The target is an HPr domain-containing protein from Paenibacillaceae.

Target sequence: MSGIGTKEIIDINRTASGFESSIVLHAGGRCIDVKSILGLTVTLVRDECYTLEIHGPDEVDAAVALLDAFAAAGLRVRMK

Starting nanobody, numbered sequentially along the chain: EVQLVESGGGLVQAGESLRLSCAASGSRFQPYEMGWYRQPPGKQREGVAAIIQPGRIIYAESVKGRFAISKANAKNTVYLQMNSLRPEDTAVYYCKVSNTPGGYWGQGTQVTVSS

Structure prediction before any mutation:
């Protein structure tokens, strides 16, 4: 069972933290703030597909950047 | 090297429609994430709409239900249909390709909506 590496988690978190928009990851009914590095480290597994929810003044930029960052980490995500 | 050319801007009255086009040249871009951005007078550039692979579309909340983005892959062209235009939509509209390092931006096309 493989977890996600520290570098990938930091890269995702750093990307999200650069945006004003709210960035939430939905995992099996749980809501995780992608700007919270602790939340990312205890939740993400490579075998699941997650849903991103992004709202805010820069939401289009954030969605593009986050989908790229998750894909680079080998994680499957879709936009809500 | 990719060049993006926007067209279709102009002066219209509130409530009218415009369709913007952005043609890509130089190389094949079928897997590209493409989008429209705008810079209102005196404000920072903001995202308007994007097509994200595979076939996902995102709109800024301020334009949902009024604007529609589409893409013709065979022509390497992305479109933005803008309906029910408001004075707040006045901006220079830019086309961008997002899934290459640094991205590529068009030169911009002015849209002015008068009340």
């Amino acid at each position: 069972m493989s977890g996600i590496g520290t570098k990938e988690i930091i890269d995702i978190n750093r990307t999200a933290s650069g945006f004003e928009s709210s960035i939430v990851l939905h995992a099996g009914g749980r809501c995780i703030d992608v700007k919270s590095i602790l939340g990312l480290t205890v939740t993400l597994v490579r075998d699941e597909c997650y849903t991103l929810e992004i709202h805010g003044p820069d939401e289009v930029d954030a969605a593009v950047a986050l989908l790229d960052a998750f894909a680079a980490a080998g994680l499957r995500v879709r936009m809500k | 090297e990719v060049q993006l050319v926007e067209s279709g801007g102009g002066l219209v009255q509130a409530g009218e429609s415009l369709r913007l086009s952005c043609a890509a040249s130089g190389s094949r871009f079928q897997p590209y994430e493409m989008g429209w951005y705008r810079q209102p007078p005196g404000k920072q550039r903001e995202g308007v709409a994007a097509i994200i692979q595979p076939g996902r579309i995102i709109y800024a909340e301020s334009v949902k239900g009024r604007f529609a983005i589409s893409k013709a892959n065979a022509k390497n062209t992305v479109y933005l249909q803008m309906n029910s235009l408001r004075p707040e939509d006045t901006a220079v509209y830019y086309c961008k390709v997002s899934n290459t390092p640094g991205g590529y931006w068009g030169q911009g096309t002015q849209v002015t909506v008068s009340s």

All structures and outcomes here are computed rather than measured, so each verdict on binding is a prediction drawn from a modelled interface.

What does E33N do in the binder's CDR1, given that the starting design has no reliable pose from which to read E33's contacts?

Prediction: The change is expected to help, and this variant becomes the baseline. N33 rests against target V64 and hydrogen-bonds to D68. A neutral amide probably suits that acidic neighbour, which would repel glutamate.

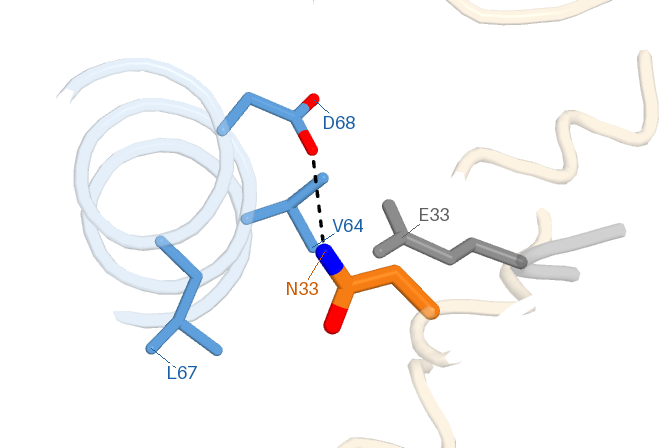
E33N beside target V64, L67 and D68, with the old side chain gray, the new one orange and target residues blue. Throughout, dashed lines are the polar contacts of just the one model drawn; some don't hold up in repeat predictions, and the text doesn't count them.

What about Q53L+P101Y? In CDR2, Q53 touches target R78 and hydrogen-bonds to the backbone of V77 and M79, while P101 in CDR3 lies against D68 and A72.

Prediction: The modelled interface deteriorates sharply, leaving no dependable pose. Leucine cannot make glutamine's hydrogen bonds and tyrosine is much larger than proline, but either change could be responsible.

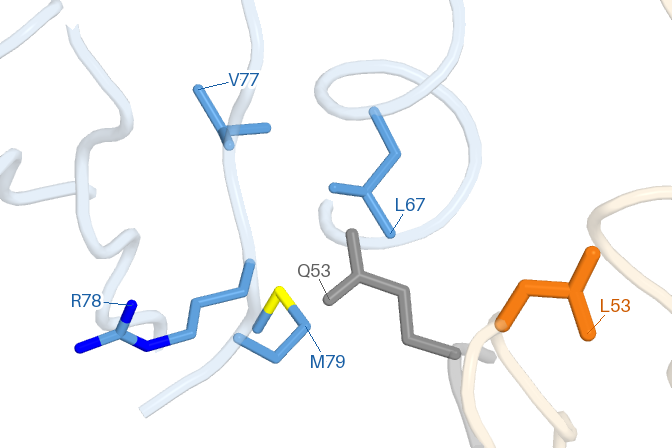
Q53L with target L67, V77, R78 and M79.

How does I52V fare, shortening a CDR2 side chain that touches target L67 and M79?

Prediction: Computed binding goes up, and V52 is carried forward. It keeps the L67 contact while binder R56 picks up M79, although binder Y32 loses target A71 and binder S98 loses its hydrogen bond to D68. The smaller side chain may fit more easily against the target's helix.

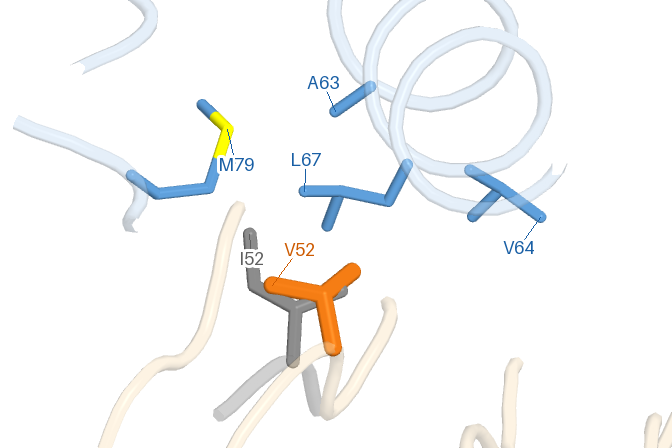
I52V with target A63, V64, L67 and M79.

What happens with V52M, which lengthens the binder side chain resting on target L67?

Prediction: This is predicted to diminish binding. M52 reaches both V64 and L67, but the pose shifts. Despite new contacts from binder R56 and I58, binder Q53 loses target V77 and R78, and binder G47 loses its backbone hydrogen bond to D61. The extra length seems to push the binder into a poorer fit.

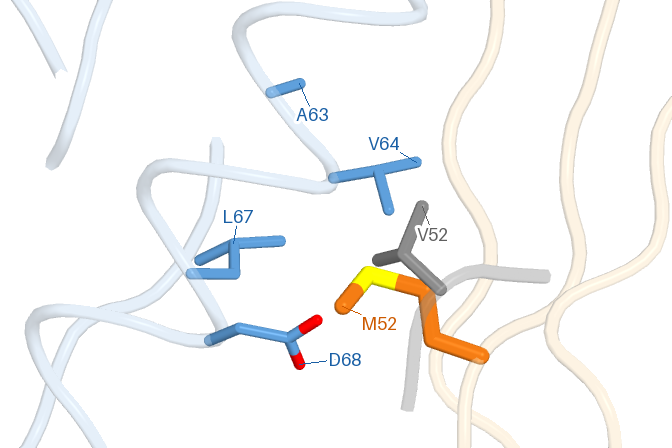
V52M with target A63, V64, L67 and D68, the old binder overlaid on the new pose.

Does R56Q matter? In CDR2, R56 touches target M79 and hydrogen-bonds to the backbone of K80.

Prediction: Computed binding stays about level, so the baseline stands. In a shifted pose, Q56 meets target L67 and R78 and hydrogen-bonds to the backbone of V77 and M79. Binder Q53 gives up V77 and R78, and binder Y37 replaces G47 as the partner of target D61. The gains and losses appear to cancel.

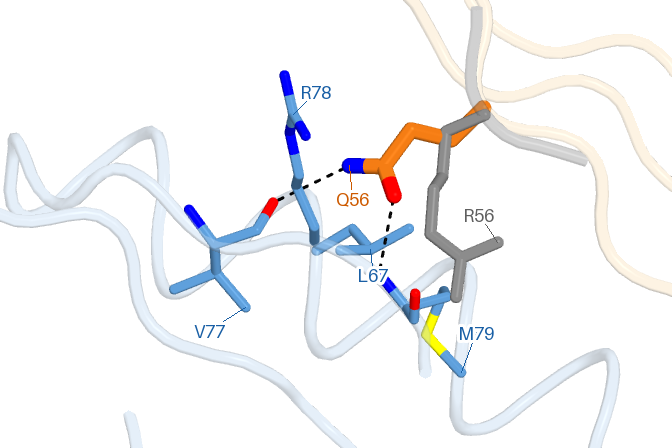
R56Q with target L67, V77, R78 and M79, the old binder overlaid on the new pose.

What follows from Y32R+A50R+S98A? Binder Y32 leans on and hydrogen-bonds to target D68, A50 grazes V60 and V64, and S98 just brushes D68.

Prediction: The combination is expected to hurt badly, and no convincing pose emerges. A long, charged arginine may not fit where alanine faced two valines, though the three changes cannot be separated.

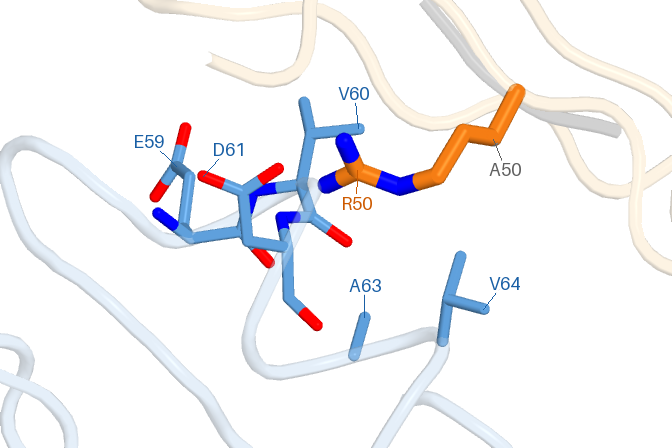
A50R with target E59, V60, D61, A63 and V64, the variant overlaid on the earlier pose.

What is the effect of I58P, at a CDR2 position touching target E59, V60 and M79?

Prediction: The modelled interface deteriorates. P58 retains only V60, probably because its ring cannot reach across this patch, and it may also constrain the binder's backbone.

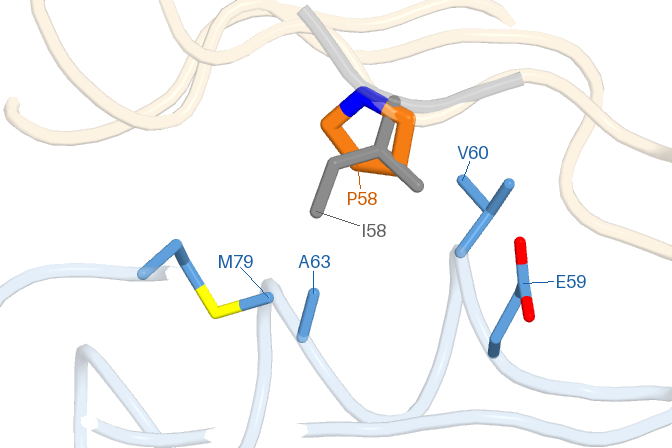
I58P with target E59, V60, A63 and M79.

And S98Y, which puts an aromatic ring in CDR3 where serine only skims target D68?

Prediction: Computed binding goes down. Y98 settles against target V64, and binder Y37 engages D61 as binder G47 loses its hydrogen bond there. These contacts do not clearly explain the decline.

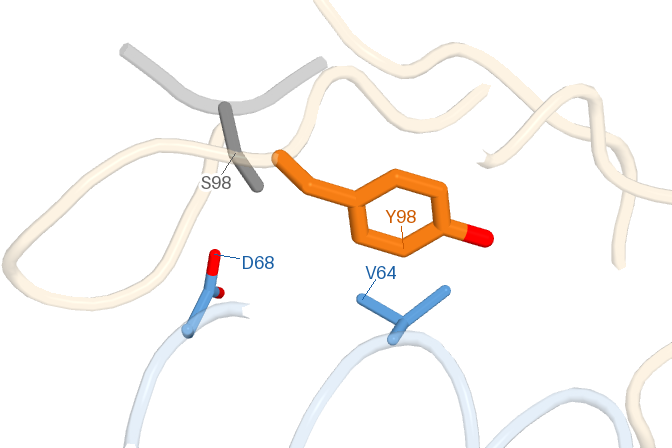
S98Y with target V64 and D68.

How does R56L compare with the baseline, whose arginine touches target M79 and hydrogen-bonds to the K80 backbone?

Prediction: It is predicted to diminish binding greatly, and the pose becomes uncertain. Since glutamine is tolerated here, the position probably needs a side chain that can hydrogen-bond to the target's backbone, rather than a positive charge.

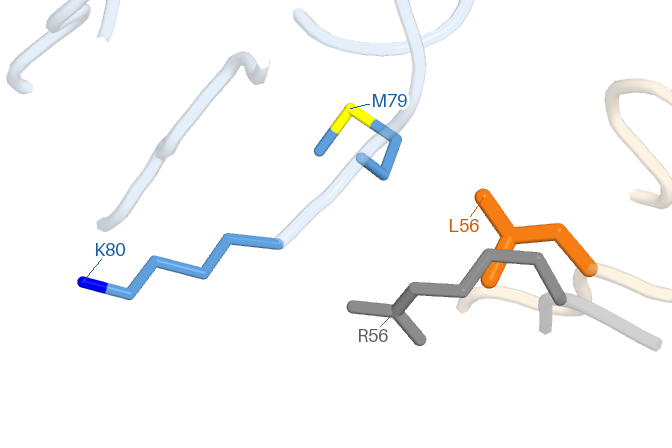
R56L with target M79 and K80.

What comes of Q53S+R56Q+S98E? Binder Q53 touches target L67 and R78 and bonds to the V77 and M79 backbone, R56 contacts M79 and K80, and S98 grazes D68.

Prediction: The modelled interface improves, and all three changes enter the baseline. The pose shifts, with Q56 taking over Q53's contacts and S53 making no lasting ones. Binder Y37, V52 and I58 gain target D61, V64 and A63 respectively. On the other side, E98 sits near the like-charged D68, binder G47 loses D61, and binder K64 loses its salt bridge to E59. R56Q alone is neutral, so the gain seems to need at least one companion change. Perhaps serine leaves Q56 more room.

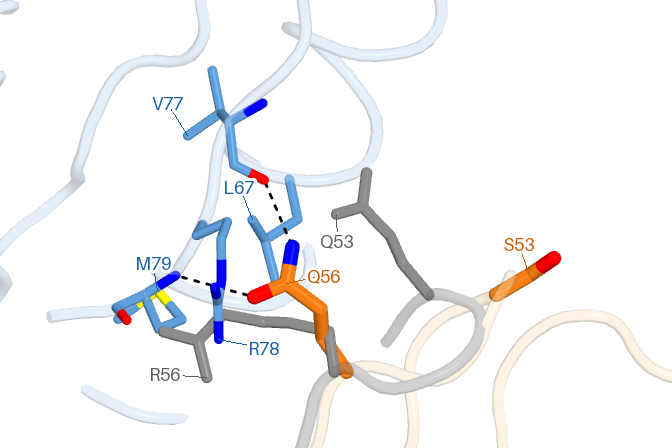
R56Q and Q53S with target L67, V77, R78 and M79, the old binder overlaid on the new pose.

Where does N33S+V52F+I58F lead? Binder N33 hydrogen-bonds to target D68, V52 touches V64 and L67, and I58 covers V60, A63, V64 and L67.

Prediction: Together they are expected to hurt. S33 loses the hydrogen bond and only brushes V64. F52 meets target L67 and D68, F58 meets E59, V60, A63 and M79, and binder Q56 loses L67. The missing bond or crowding by the rings could each contribute.

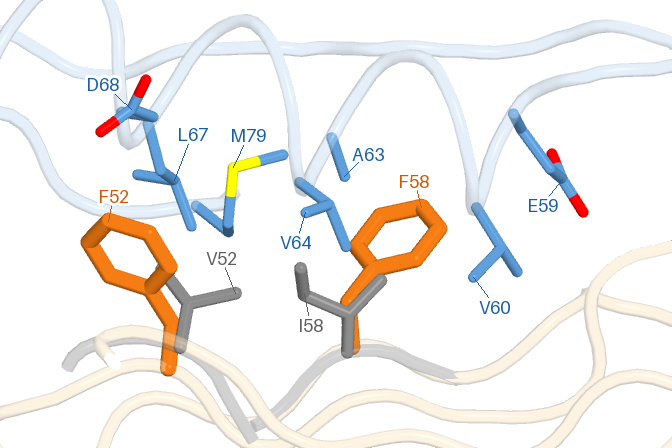
I58F and V52F with target E59, V60, A63, V64, L67, D68 and M79.

What does I58K+N99T bring? Binder I58 lies against target V60, A63, V64 and L67, while N99 in CDR3 has no persistent contact.

Prediction: The pair is predicted to boost binding and becomes the baseline. K58 runs along target E59, V60, A63 and M79, forming a salt bridge with E59 and a hydrogen bond to the I54 backbone. Binder N33 regains V64, and T99 makes no lasting contact. Lysine's nonpolar stem and charged tip plausibly suit this mixed patch, though neither change is tested alone.

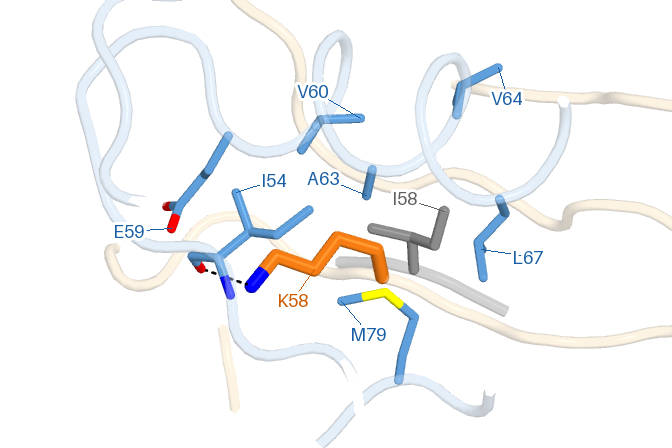
I58K with target I54, E59, V60, A63, V64, L67 and M79.

What about Y32S+A50F, where binder Y32 lightly touches target D68 and A50 skims V60 and V64?

Prediction: Computed binding goes down steeply, with no trustworthy pose. As in the variant containing A50R, there may be too little room at position 50. Both variants also remove Y32, however, so the cause stays open.

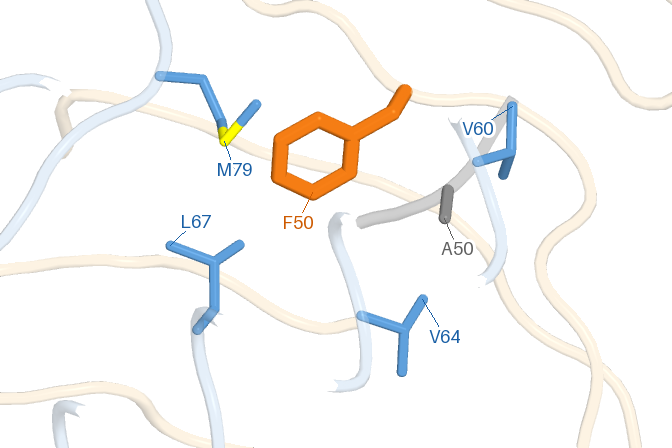
A50F with target V60, V64, L67 and M79.

How does V52Y fare where the binder's valine nestles against target V64 and L67?

Prediction: The modelled interface deteriorates severely, and the binder cannot be placed with confidence. Tyrosine is probably too bulky, in keeping with valine's advantage over isoleucine and methionine.

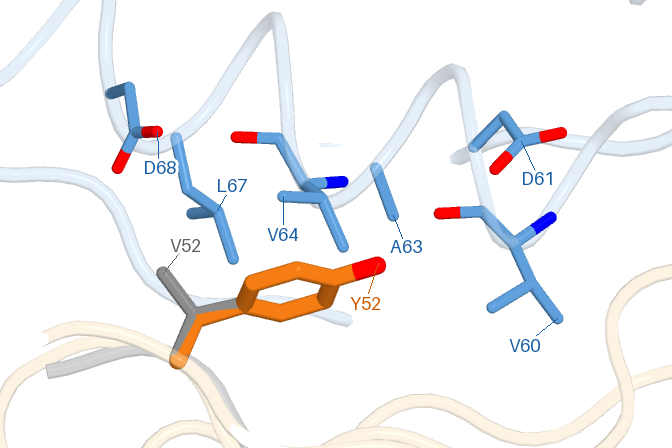
V52Y with target V60, D61, A63, V64, L67 and D68, the variant overlaid on the earlier pose.

Does R28K have an effect, at a CDR1 position with no regular target contact?

Prediction: Expected binding is essentially unchanged, and the baseline keeps R28. K28 preserves the charge and likewise stays clear of the target.

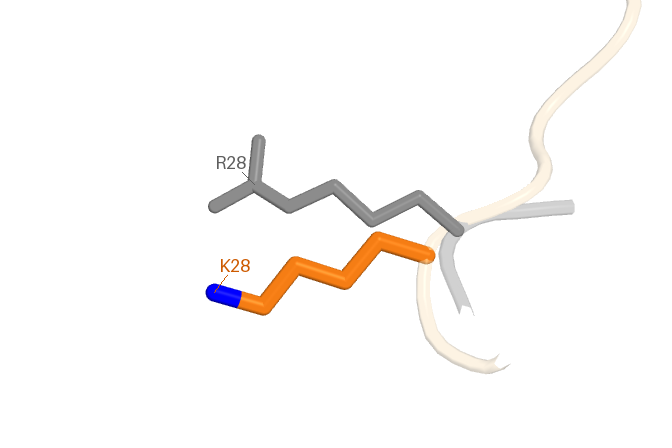
R28K, with no target residue near enough to draw.

What results from P31L+V52M+K58P? P31 in CDR1 has no stable contact, V52 touches target V64 and L67, and K58 bonds to I54 and E59 while touching V60, A63 and M79.

Prediction: This is expected to hurt considerably. The pose shifts and binder N33 loses target V64. L31 stays out of contact, M52 keeps V64 and L67, and P58 touches only A63. Losing lysine's bonds probably matters, and methionine at 52 and proline at 58 each fared worse on earlier baselines.

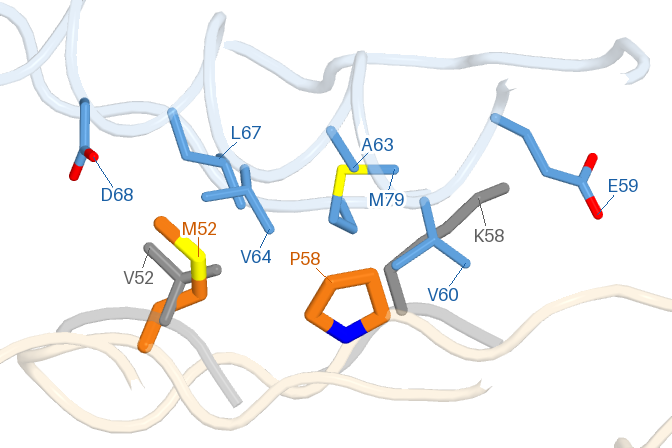
K58P and V52M with target E59, V60, A63, V64, L67, D68 and M79.

The best design overall carries E33N+I52V+Q53S+R56Q+I58K+S98E+N99T. Its predicted binding is far better than the start's, with moderate confidence in the modelled interface.

Final sequence: EVQLVESGGGLVQAGESLRLSCAASGSRFQPYNMGWYRQPPGKQREGVAAIVSPGQIKYAESVKGRFAISKANAKNTVYLQMNSLRPEDTAVYYCKVETTPGGYWGQGTQVTVSS

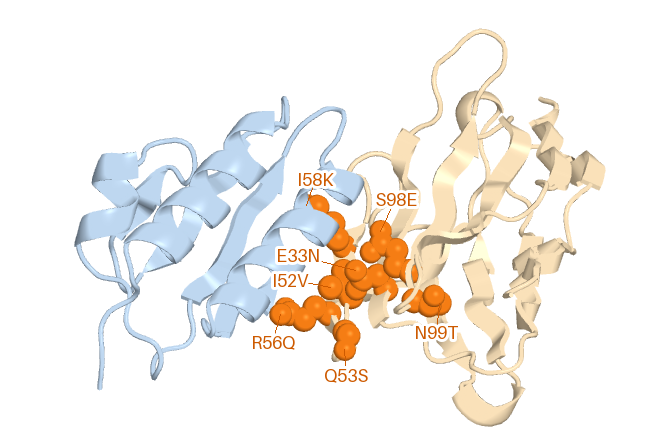
The final complex, with the target pale blue, the binder pale orange and side chains that differ from the start as orange spheres.

What does this target want from a binder? The predictions favor covering its helical face from E59 to D68 while hydrogen-bonding to the nearby strand backbone. On the binder, that means a neutral amide at 33 for target D68, a small hydrophobic residue at 52 for V64 and L67, and a hydrogen-bonding side chain at 56, such as glutamine for V77 and M79. Lysine at 58 appears well suited to target E59 and I54. The binder's framework contributes too, with Y37 bonding to target D61 and the backbone of E61 to target E59.

The predictions argue against glutamate at binder position 33, bulk at 52, leucine at 56, proline at 58 and tyrosine at 98. Enlarging A50 while replacing Y32 also looks risky. Binder E98 is retained, but its like charge beside target D68 makes it a doubtful feature to copy.